Target, a NUDIX domain-containing protein from Sphingomonadaceae: MHPIHLLYRLAQTVRGVYWRVVRPKVYGAKLLVRNRQSEVLLIRHSYGRSDLYMLPGGGIKRGETALDAARRELREEVGCRAEELALLGKYLDTSKGARNHVSVFTATTHDQPQIDGREIVEATFFPVTDLPANASTASRRRVAEMLGEAEIDGRW

Starting design, an 81-residue minibinder: MSEEEYIKLLKEILELLKEIAKLLDEIIKELEKINKKEKKGEDTSKEIKELEKLVEETEKKLGEVEDTAQKINSKIWFANN

The predicted pose of the binder on its target:
């Protein structure tokens, strides 16, 4: 292989990494988890919009399906096993020019939340008919979609 | 993401960039050897193989930078959405 071809290959790699770092795409999974009382699990982070309750979830790792990521994230964030995992819908967030792709799953759990207290400061079940005032708009829409009270249109 | 975790991830990226800089220095040295040997009509097979190795190592480190940067972006998104 000529040295110039190796340098060209490296330059292409640098260029690709640069663009993917400065224009990232998030691929992730979130969960609508219910307990036996049909209450939905919401969490609060220690950072970001820490004033809001949101759905648990996180990014999809290399070689992982969205479903596997959902199961893993629930266990990592709140120590719960997801049962009856089913895809509710796929969503695109285009705010601020982003192209963030999120798969949302419904699930049940029989476990009680066990949080780490570092990234997640609260994990609480709420009646689907009495969500906290500071539940995020996206979480409210997902709950309404799960209940059949809103159409799933793929917008986050 | 806690401020502590954010700083840790940024420090990880900084260390990876330092390693990449060292690899780039080694690549430059191999290119200089190749140039000198070509002017003398000497065989450069050994230097080209070393250059391939260095390029591969550099690409691996760049991938690690990308993976770490993506972790930061993902954690930020999920804490706001």
């Amino acid at each position: 292989m000529h040295p110039i071809h190796l340098l060209y290959r490296l330059a292409q790699t640098v260029r690709g990494v640069y663009w993917r770092v400065v224009r990232p795409k998030v691929y992730g999974a979130k969960l609508l988890v219910r307990n036996r009382q049909s209450e939905v699990l919401l969490i609060r982070h220690s950072y970001g919009r820490s004033d809001l309750y949101m759905l648990p979830g996180g990014g999809i790792k290399r070689g992982e399906t969205a479903l596997d990521a959902a199961r893993r994230e629930l266990r990592e964030e709140v120590g719960c096993r997801a049962e009856e995992l089913a895809l509710l819908g796929k969503y695109l967030d285009t705010s601020k020019g982003a192209r963030n792709h999120v798969s949302v799953f419904t699930a049940t759990t029989h476990d009680q939340p066990q949080i780490d207290g570092r990234e997640i400061v609260e994990a609480t079940f709420f009646p689907v008919t009495d969500l906290p005032a500071n539940a995020s708009t996206a979480s409210r829409r997902r709950v309404a979609e799960m209940l059949g009270e809103a159409e799933i249109d793929g917008r986050w | 993401m806690s401020e502590e975790e954010y700083i840790k991830l940024l420090k990880e990226i900084l260390e990876l960039l330092k390693e990449i800089a060292k690899l780039l220095d080694e690549i430059i040295k191999e290119l200089e050897k190749i140039n000198k040997k070509e002017k003398k009509g000497e065989d450069t097979s050994k230097e080209i193989k070393e250059l391939e190795k260095l390029v591969e190592e550099t690409e691996k480190k760049l991938g690690e930078v990308e993976d770490t940067a993506q972790k930061i972006n993902s954690k930020i998104w999920f804490a706001n959405n």

The site had two parts. One was a target helix with a hydrophobic face (P3, L6, L7, L10, V14, V17, V21) bordered by R9, T13 and R20. The other was a pocket of target strands and loops, including V26, K30, Y47, R49, G57, G58, D93, N100 and W156. The binder's second helix ran along the target helix and delivered its C-terminal residues, W77 to N81, to the pocket.

Every structure and binding outcome here was computed, and none was measured. Each mutant was compared with the parent sequence, meaning the best design up to that point.

Carrying M1W/N81W, the binder was predicted to be severely impaired in binding relative to the parent sequence. In the parent, binder M1 lay against target Y47 and hydrogen-bonded to it through its backbone, while the backbone of binder N81 bonded to target K30. The mutant could not be placed reliably on the target. Tryptophan may have been too bulky at one or both ends of the chain, and the edits were dropped.

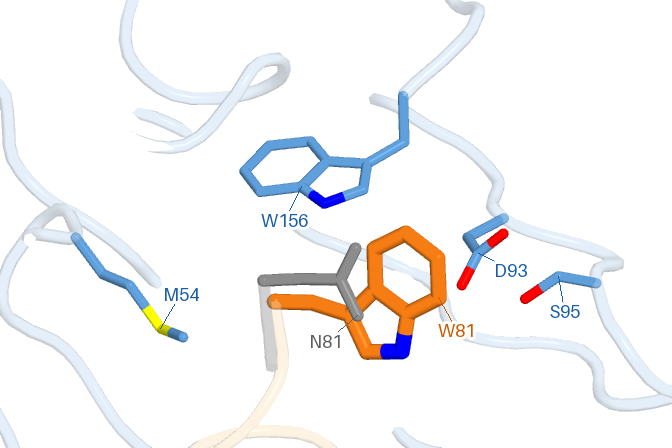
N81W with target M54, D93, S95 and W156; in close-ups the old side chain is gray, the new one orange and the target's residues blue. In every panel, a dashed line is a polar contact in that particular model; the text follows the consensus of the predictions, so the two can differ.

I'd call E52R/A79G a predicted loser for binding the target, and it was not kept. Binder position 52 rested on target L6 as either glutamate or arginine. Glycine at 79 preserved the backbone hydrogen bond with target R49 but lacked the methyl group that had touched target H45 and Y47. The salt bridge from binder E4 to target R118 also disappeared. Lost packing and a more flexible helix end could explain the decline, although A79G was not tested alone.

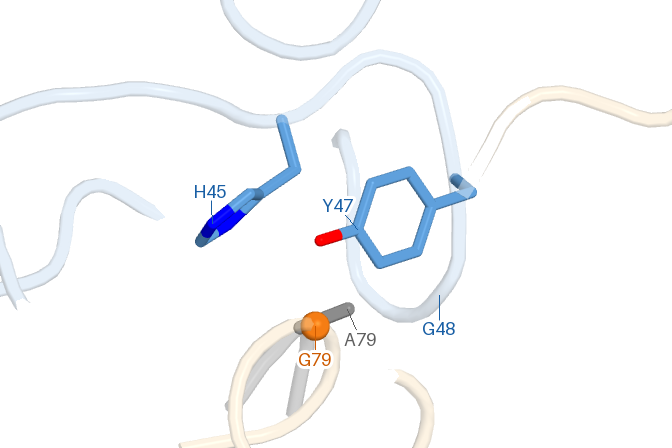
A79G with target H45, Y47 and G48.

With the parent sequence as the baseline, T58F/K75L sharply lowered predicted affinity. Binder T58 had sat against target L10, and binder K75 had formed a salt bridge with target E119. The mutant gave no trustworthy bound arrangement and was discarded. A phenyl ring may have crowded the closely paired helices, and leucine could not replace the lysine's charge.

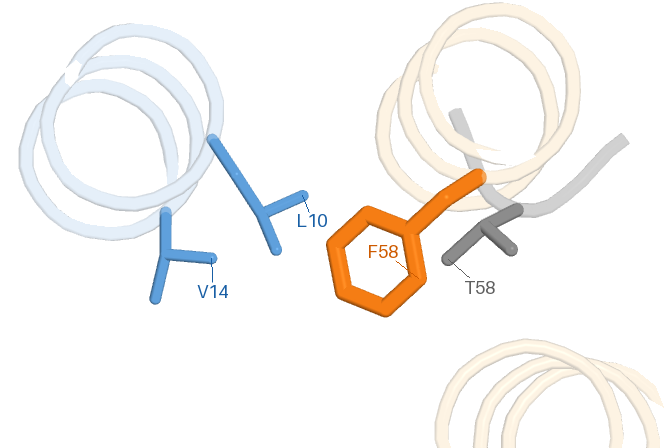
T58F with target L10 and V14.

Carrying A79Y/N81W, the binder was expected to bind far more weakly than the parent sequence, which stayed in place. Binder A79 had fitted against target H45 and Y47, with the backbone of binder N81 bonded to target K30, but the mutant's position was uncertain. Both mutants containing N81W had now fared badly, which cast suspicion on that tryptophan without clearing the tyrosine.

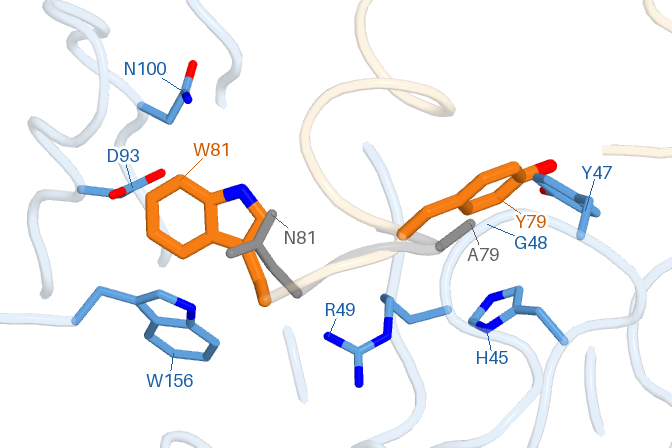
N81W and A79Y, laid onto the parent's pose, with target H45, Y47, G48, R49, D93, N100 and W156.

I'd call I48E/E59L/T68V a heavy loser for modelled binding, and it was set aside. Binder E59 had made a salt bridge with target R9 and a hydrogen bond to target T13, whereas leucine offered only nonpolar contact with target L10 and T13. Binder E48 still touched target P3 but brought a charge to a hydrophobic spot, and binder I34 lost its contact there. Position 68 had no lasting contact in either form. The changes at 59 and 48 were therefore the likelier causes.

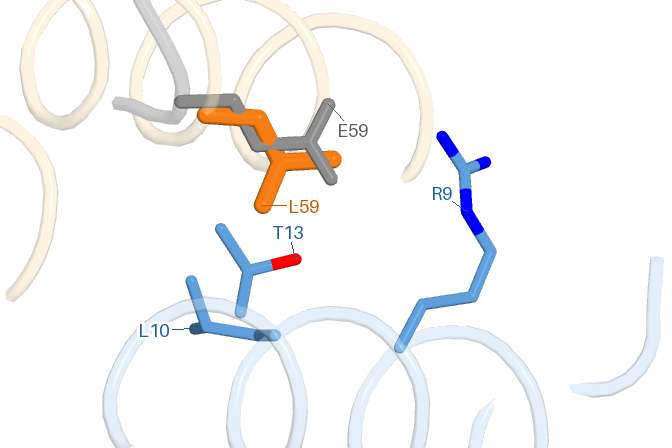
E59L with target R9, L10 and T13.

Against the parent sequence, E66K/N73V lowered computed affinity and was rejected. Binder E66 had paired with target R20. Lysine lay along target V17 and R20 without that salt bridge and put a positive charge near target R62. Valine at binder position 73 touched target P24, as asparagine had. Repulsion from the arginines was a plausible cause, though the valine may have contributed.

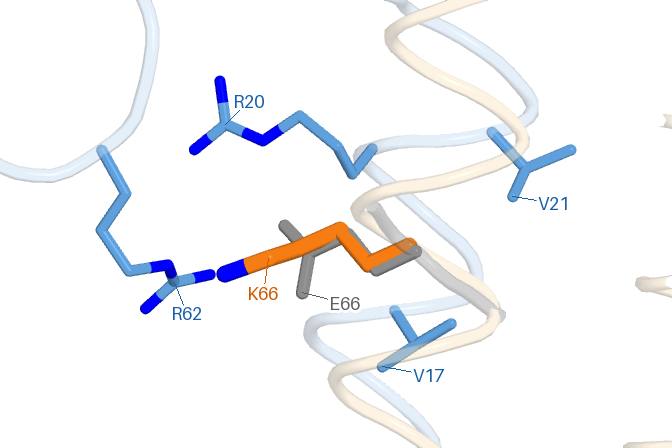
E66K with target V17, R20, V21 and R62.

Carrying E66A/A69S, the binder was improved in predicted binding and became the parent sequence. Binder A66 settled against target V17 and R20, while binder D67 took over the salt bridge to that arginine. Binder L62 gained contact with target T13, and binder S69 only grazed target V21, where alanine had packed. A small, helix-favoring residue at 66 may have suited this nonpolar patch once its neighbor supplied the charge, but the two edits were not separated.

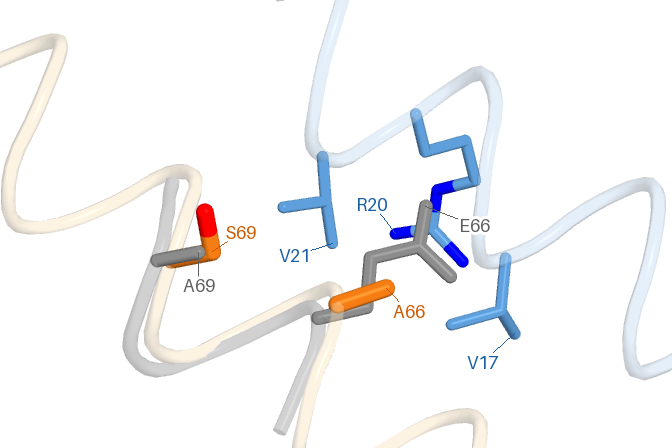
E66A and A69S with target V17, R20 and V21.

I'd call S69L/F78H a loser by a wide margin in predicted binding, and neither edit was retained. Binder L69 restored packing with target V21. Binder H78 kept the phenylalanine's contacts with target K30, G57 and G58 but lost those with V26 and G28. Hydrogen bonds from binder Q70 to target K25 and from binder N81 to target K30 also vanished. The smaller, more polar ring probably filled the pocket less well, although the leucine could also have displaced the helix.

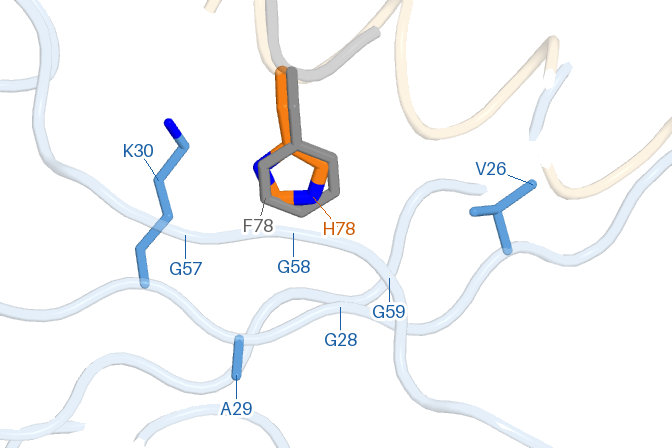
F78H with target V26, G28, A29, K30, G57, G58 and G59.

With the parent sequence as the baseline, E56N/N73H raised predicted affinity, and both edits were carried forward. Binder N56 hydrogen-bonded to target R9, which the glutamate had scarcely reached. Binder H73 stayed on target P24, extended to V26 and hydrogen-bonded to target N100. Nearby, binder S74 met target V26, binder Q70 switched its hydrogen bond from target K25 to R20, and binder K75 lost its salt bridge. Histidine's flat ring and polar nitrogens seemed well matched to the mixed pocket rim, though either edit could have driven the gain.

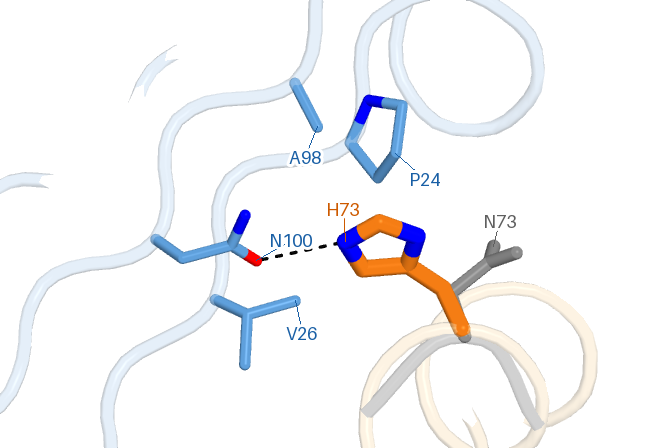
N73H with target P24, V26, A98 and N100.

Carrying I48R/W77N, the binder was greatly impaired in modelled binding, so the parent sequence stood. Binder W77 had hydrogen-bonded to target D93 and nestled among target N100, V102 and W156, while binder I48 had covered target P3. No dependable complex emerged for the mutant. Asparagine was probably too small to replace the indole, and arginine at 48 may have added to the damage.

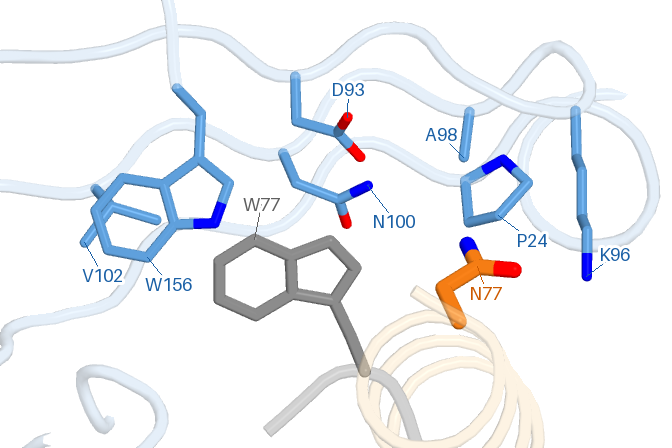
W77N, laid onto the parent's pose, with target P24, D93, K96, A98, N100, V102 and W156.

I'd call I27Y/D67Y a major loser for predicted binding, and it went no further. Binder D67 had formed salt bridges with target R20 and R62, whereas tyrosine merely leaned on the latter. Binder Y27 reached target L7 more fully than isoleucine had, but binder L31 lost its contact with that leucine. The new aromatic packing apparently did not repay what it displaced.

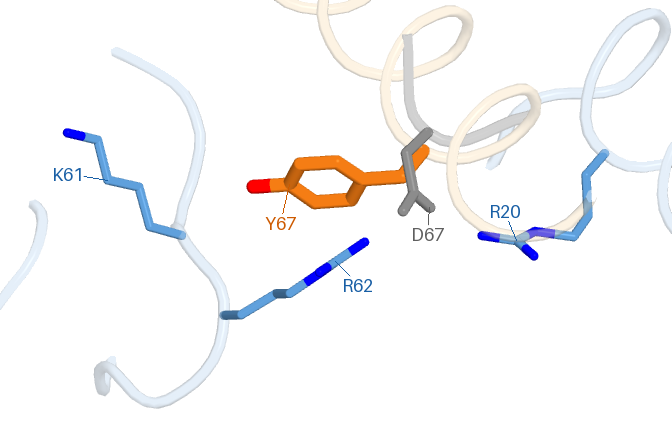
D67Y with target R20, K61 and R62.

M1I/G63Y kept computed affinity at about the level of the parent sequence and was not adopted. Binder I1 reproduced the methionine's packing and backbone hydrogen bond with target Y47. Binder Y63 lay across target T13 and V17, where glycine had offered almost nothing, and binder Q70 regained its bond to the backbone of target K25. These added contacts brought no evident benefit.

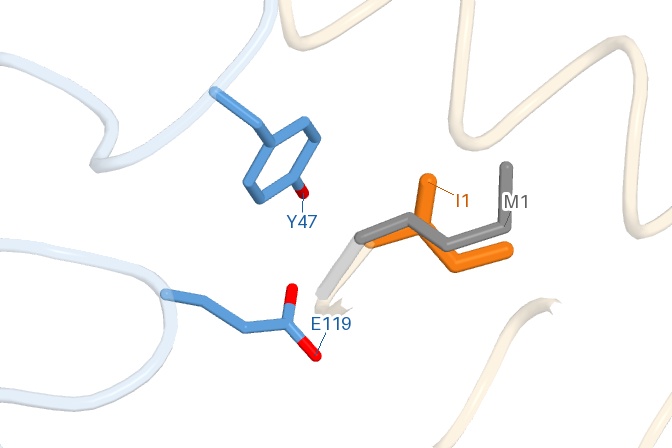
M1I with target Y47 and E119.

Carrying G63K/Q70T/I76Q, the binder was predicted to bind better than the parent sequence and replaced it. The contacts did not explain why. Binder K63 only brushed target T13, V17 and R20, binder T70 gave up the glutamine's hydrogen bond to target R20, and position 76 had no persistent contact before or after. Binder M1 also lost its hydrogen bond to target Y47.

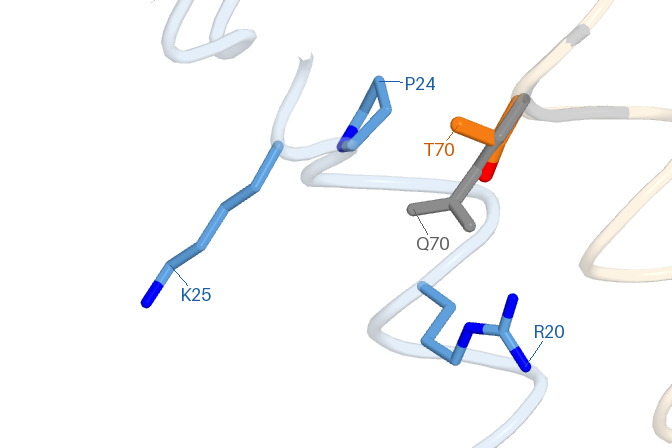
Q70T with target R20, P24 and K25.

I'd call S2P/E3K neutral for predicted binding, and the parent sequence was retained. Binder P2 pressed against target Y47 and E119, where serine had only skimmed the tyrosine. Binder position 3 stayed out of the interface with either charge. Extra packing at the N-terminal loop seemed to be worth little.

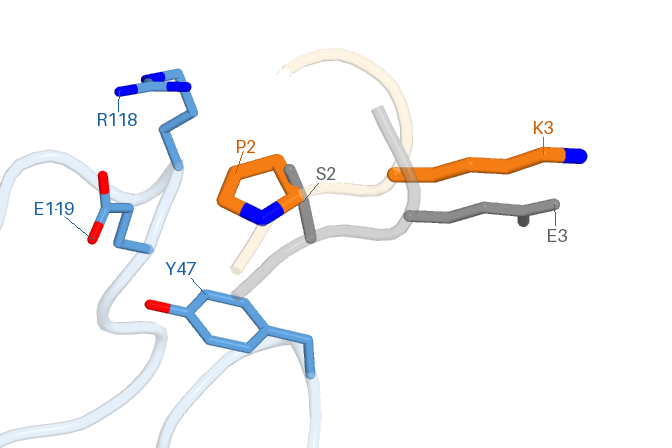
S2P and E3K with target Y47, R118 and E119.

Relative to the parent sequence, Y6K/K8R left expected affinity near baseline and was not taken up. Both positions lay in the binder's first helix and made no sustained contact with the target in either form, which was consistent with the result.

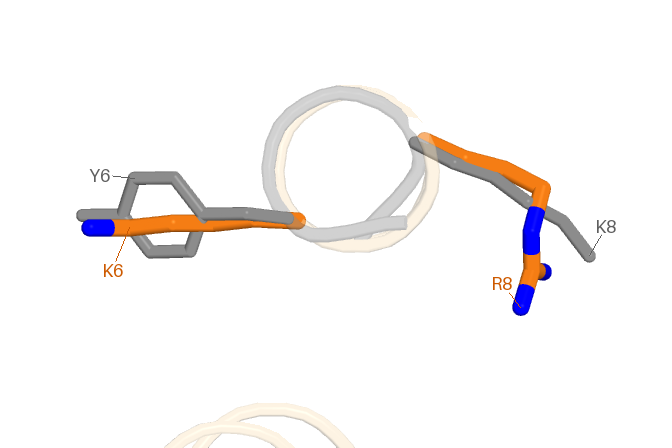
Y6K and K8R, with no target residue close enough to be drawn.

Carrying L51A/N56R/E59K, the binder was strongly impaired in predicted binding compared with the parent sequence, and the edits were dropped. Binder R56 lost the hydrogen bond to target R9, and binder K59 replaced a salt bridge to that arginine with a nearby positive charge. Binder A51 hardly reached target L6, where leucine had covered both P3 and L6, and binder I48 came away from target P3. Repulsion and lost hydrophobic packing probably both mattered. As with E59L, removing the acid at 59 accompanied a large decline.

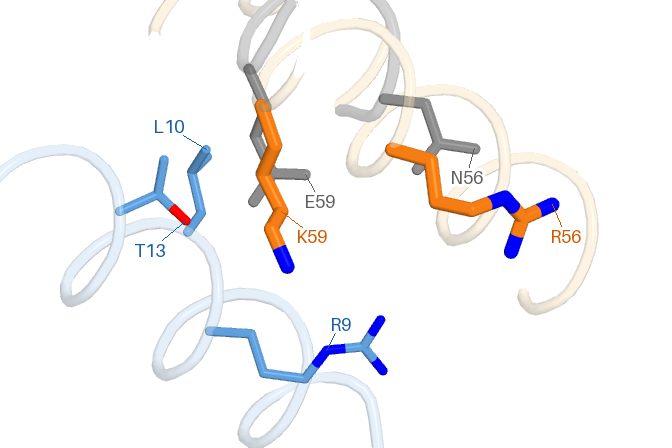
E59K and N56R with target R9, L10 and T13.

I'd call S2P/E30T neutral for modelled binding, so the parent sequence was unchanged. Binder P2 again met target Y47 and E119, while position 30, in the binder's first helix, had no stable contact as glutamate or threonine.

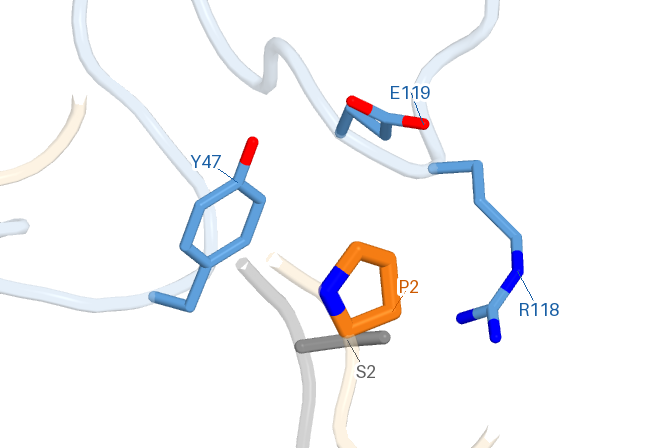
S2P with target Y47, R118 and E119.

With the parent sequence as the baseline, S2P/E64Q kept predicted affinity roughly level and was not carried forward. Binder P2 made the same contacts with target Y47 and E119, and binder position 64 remained outside the interface. With three different partner edits giving the same outcome, the proline most likely had little effect of its own.

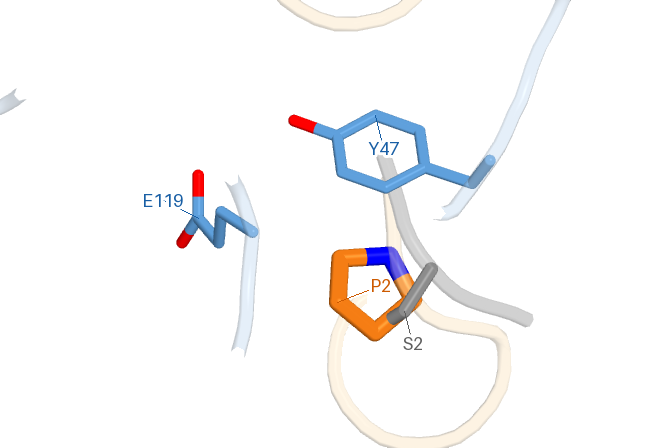
S2P with target Y47 and E119.

The best design overall carried E56N/G63K/E66A/A69S/Q70T/N73H/I76Q. It was predicted to bind far better than the starting design, and its interface was modelled with confidence.

Final design: MSEEEYIKLLKEILELLKEIAKLLDEIIKELEKINKKEKKGEDTSKEIKELEKLVNETEKKLKEVADTSTKIHSKQWFANN

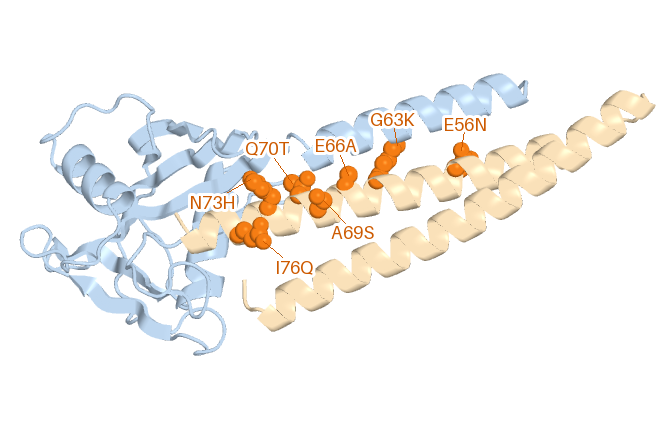
The whole final complex, with the target pale blue, the binder pale orange and the side chains that differ from the start as orange spheres.

The predictions favored a binder whose second helix matched both parts of the site, although the edits came in groups and each position's role remained an inference. Along the target helix, they favored aliphatic residues at binder positions 31, 34, 48 and 51 against target P3, L6 and L7, and a modest side chain such as threonine at 58. Target R9 was best served by an acid at binder position 59 and a hydrogen-bonding asparagine at 56, and target R20 by a small nonpolar residue at 66 beside an acid at 67. At the pocket, the preferred binder residues were histidine at 73, tryptophan at 77, phenylalanine at 78 and alanine at 79, with the C-terminal backbone free to bond to target R49 and K30.

The predictions argued against lysine at binder positions 59 or 66 near the target's arginines, against shrinking 51, 77 or 78, and against glycine at 79 or large aromatics at 58, 67, 79 or 81. Added packing at binder positions 2 and 63 was tolerated but brought no predicted gain in binding.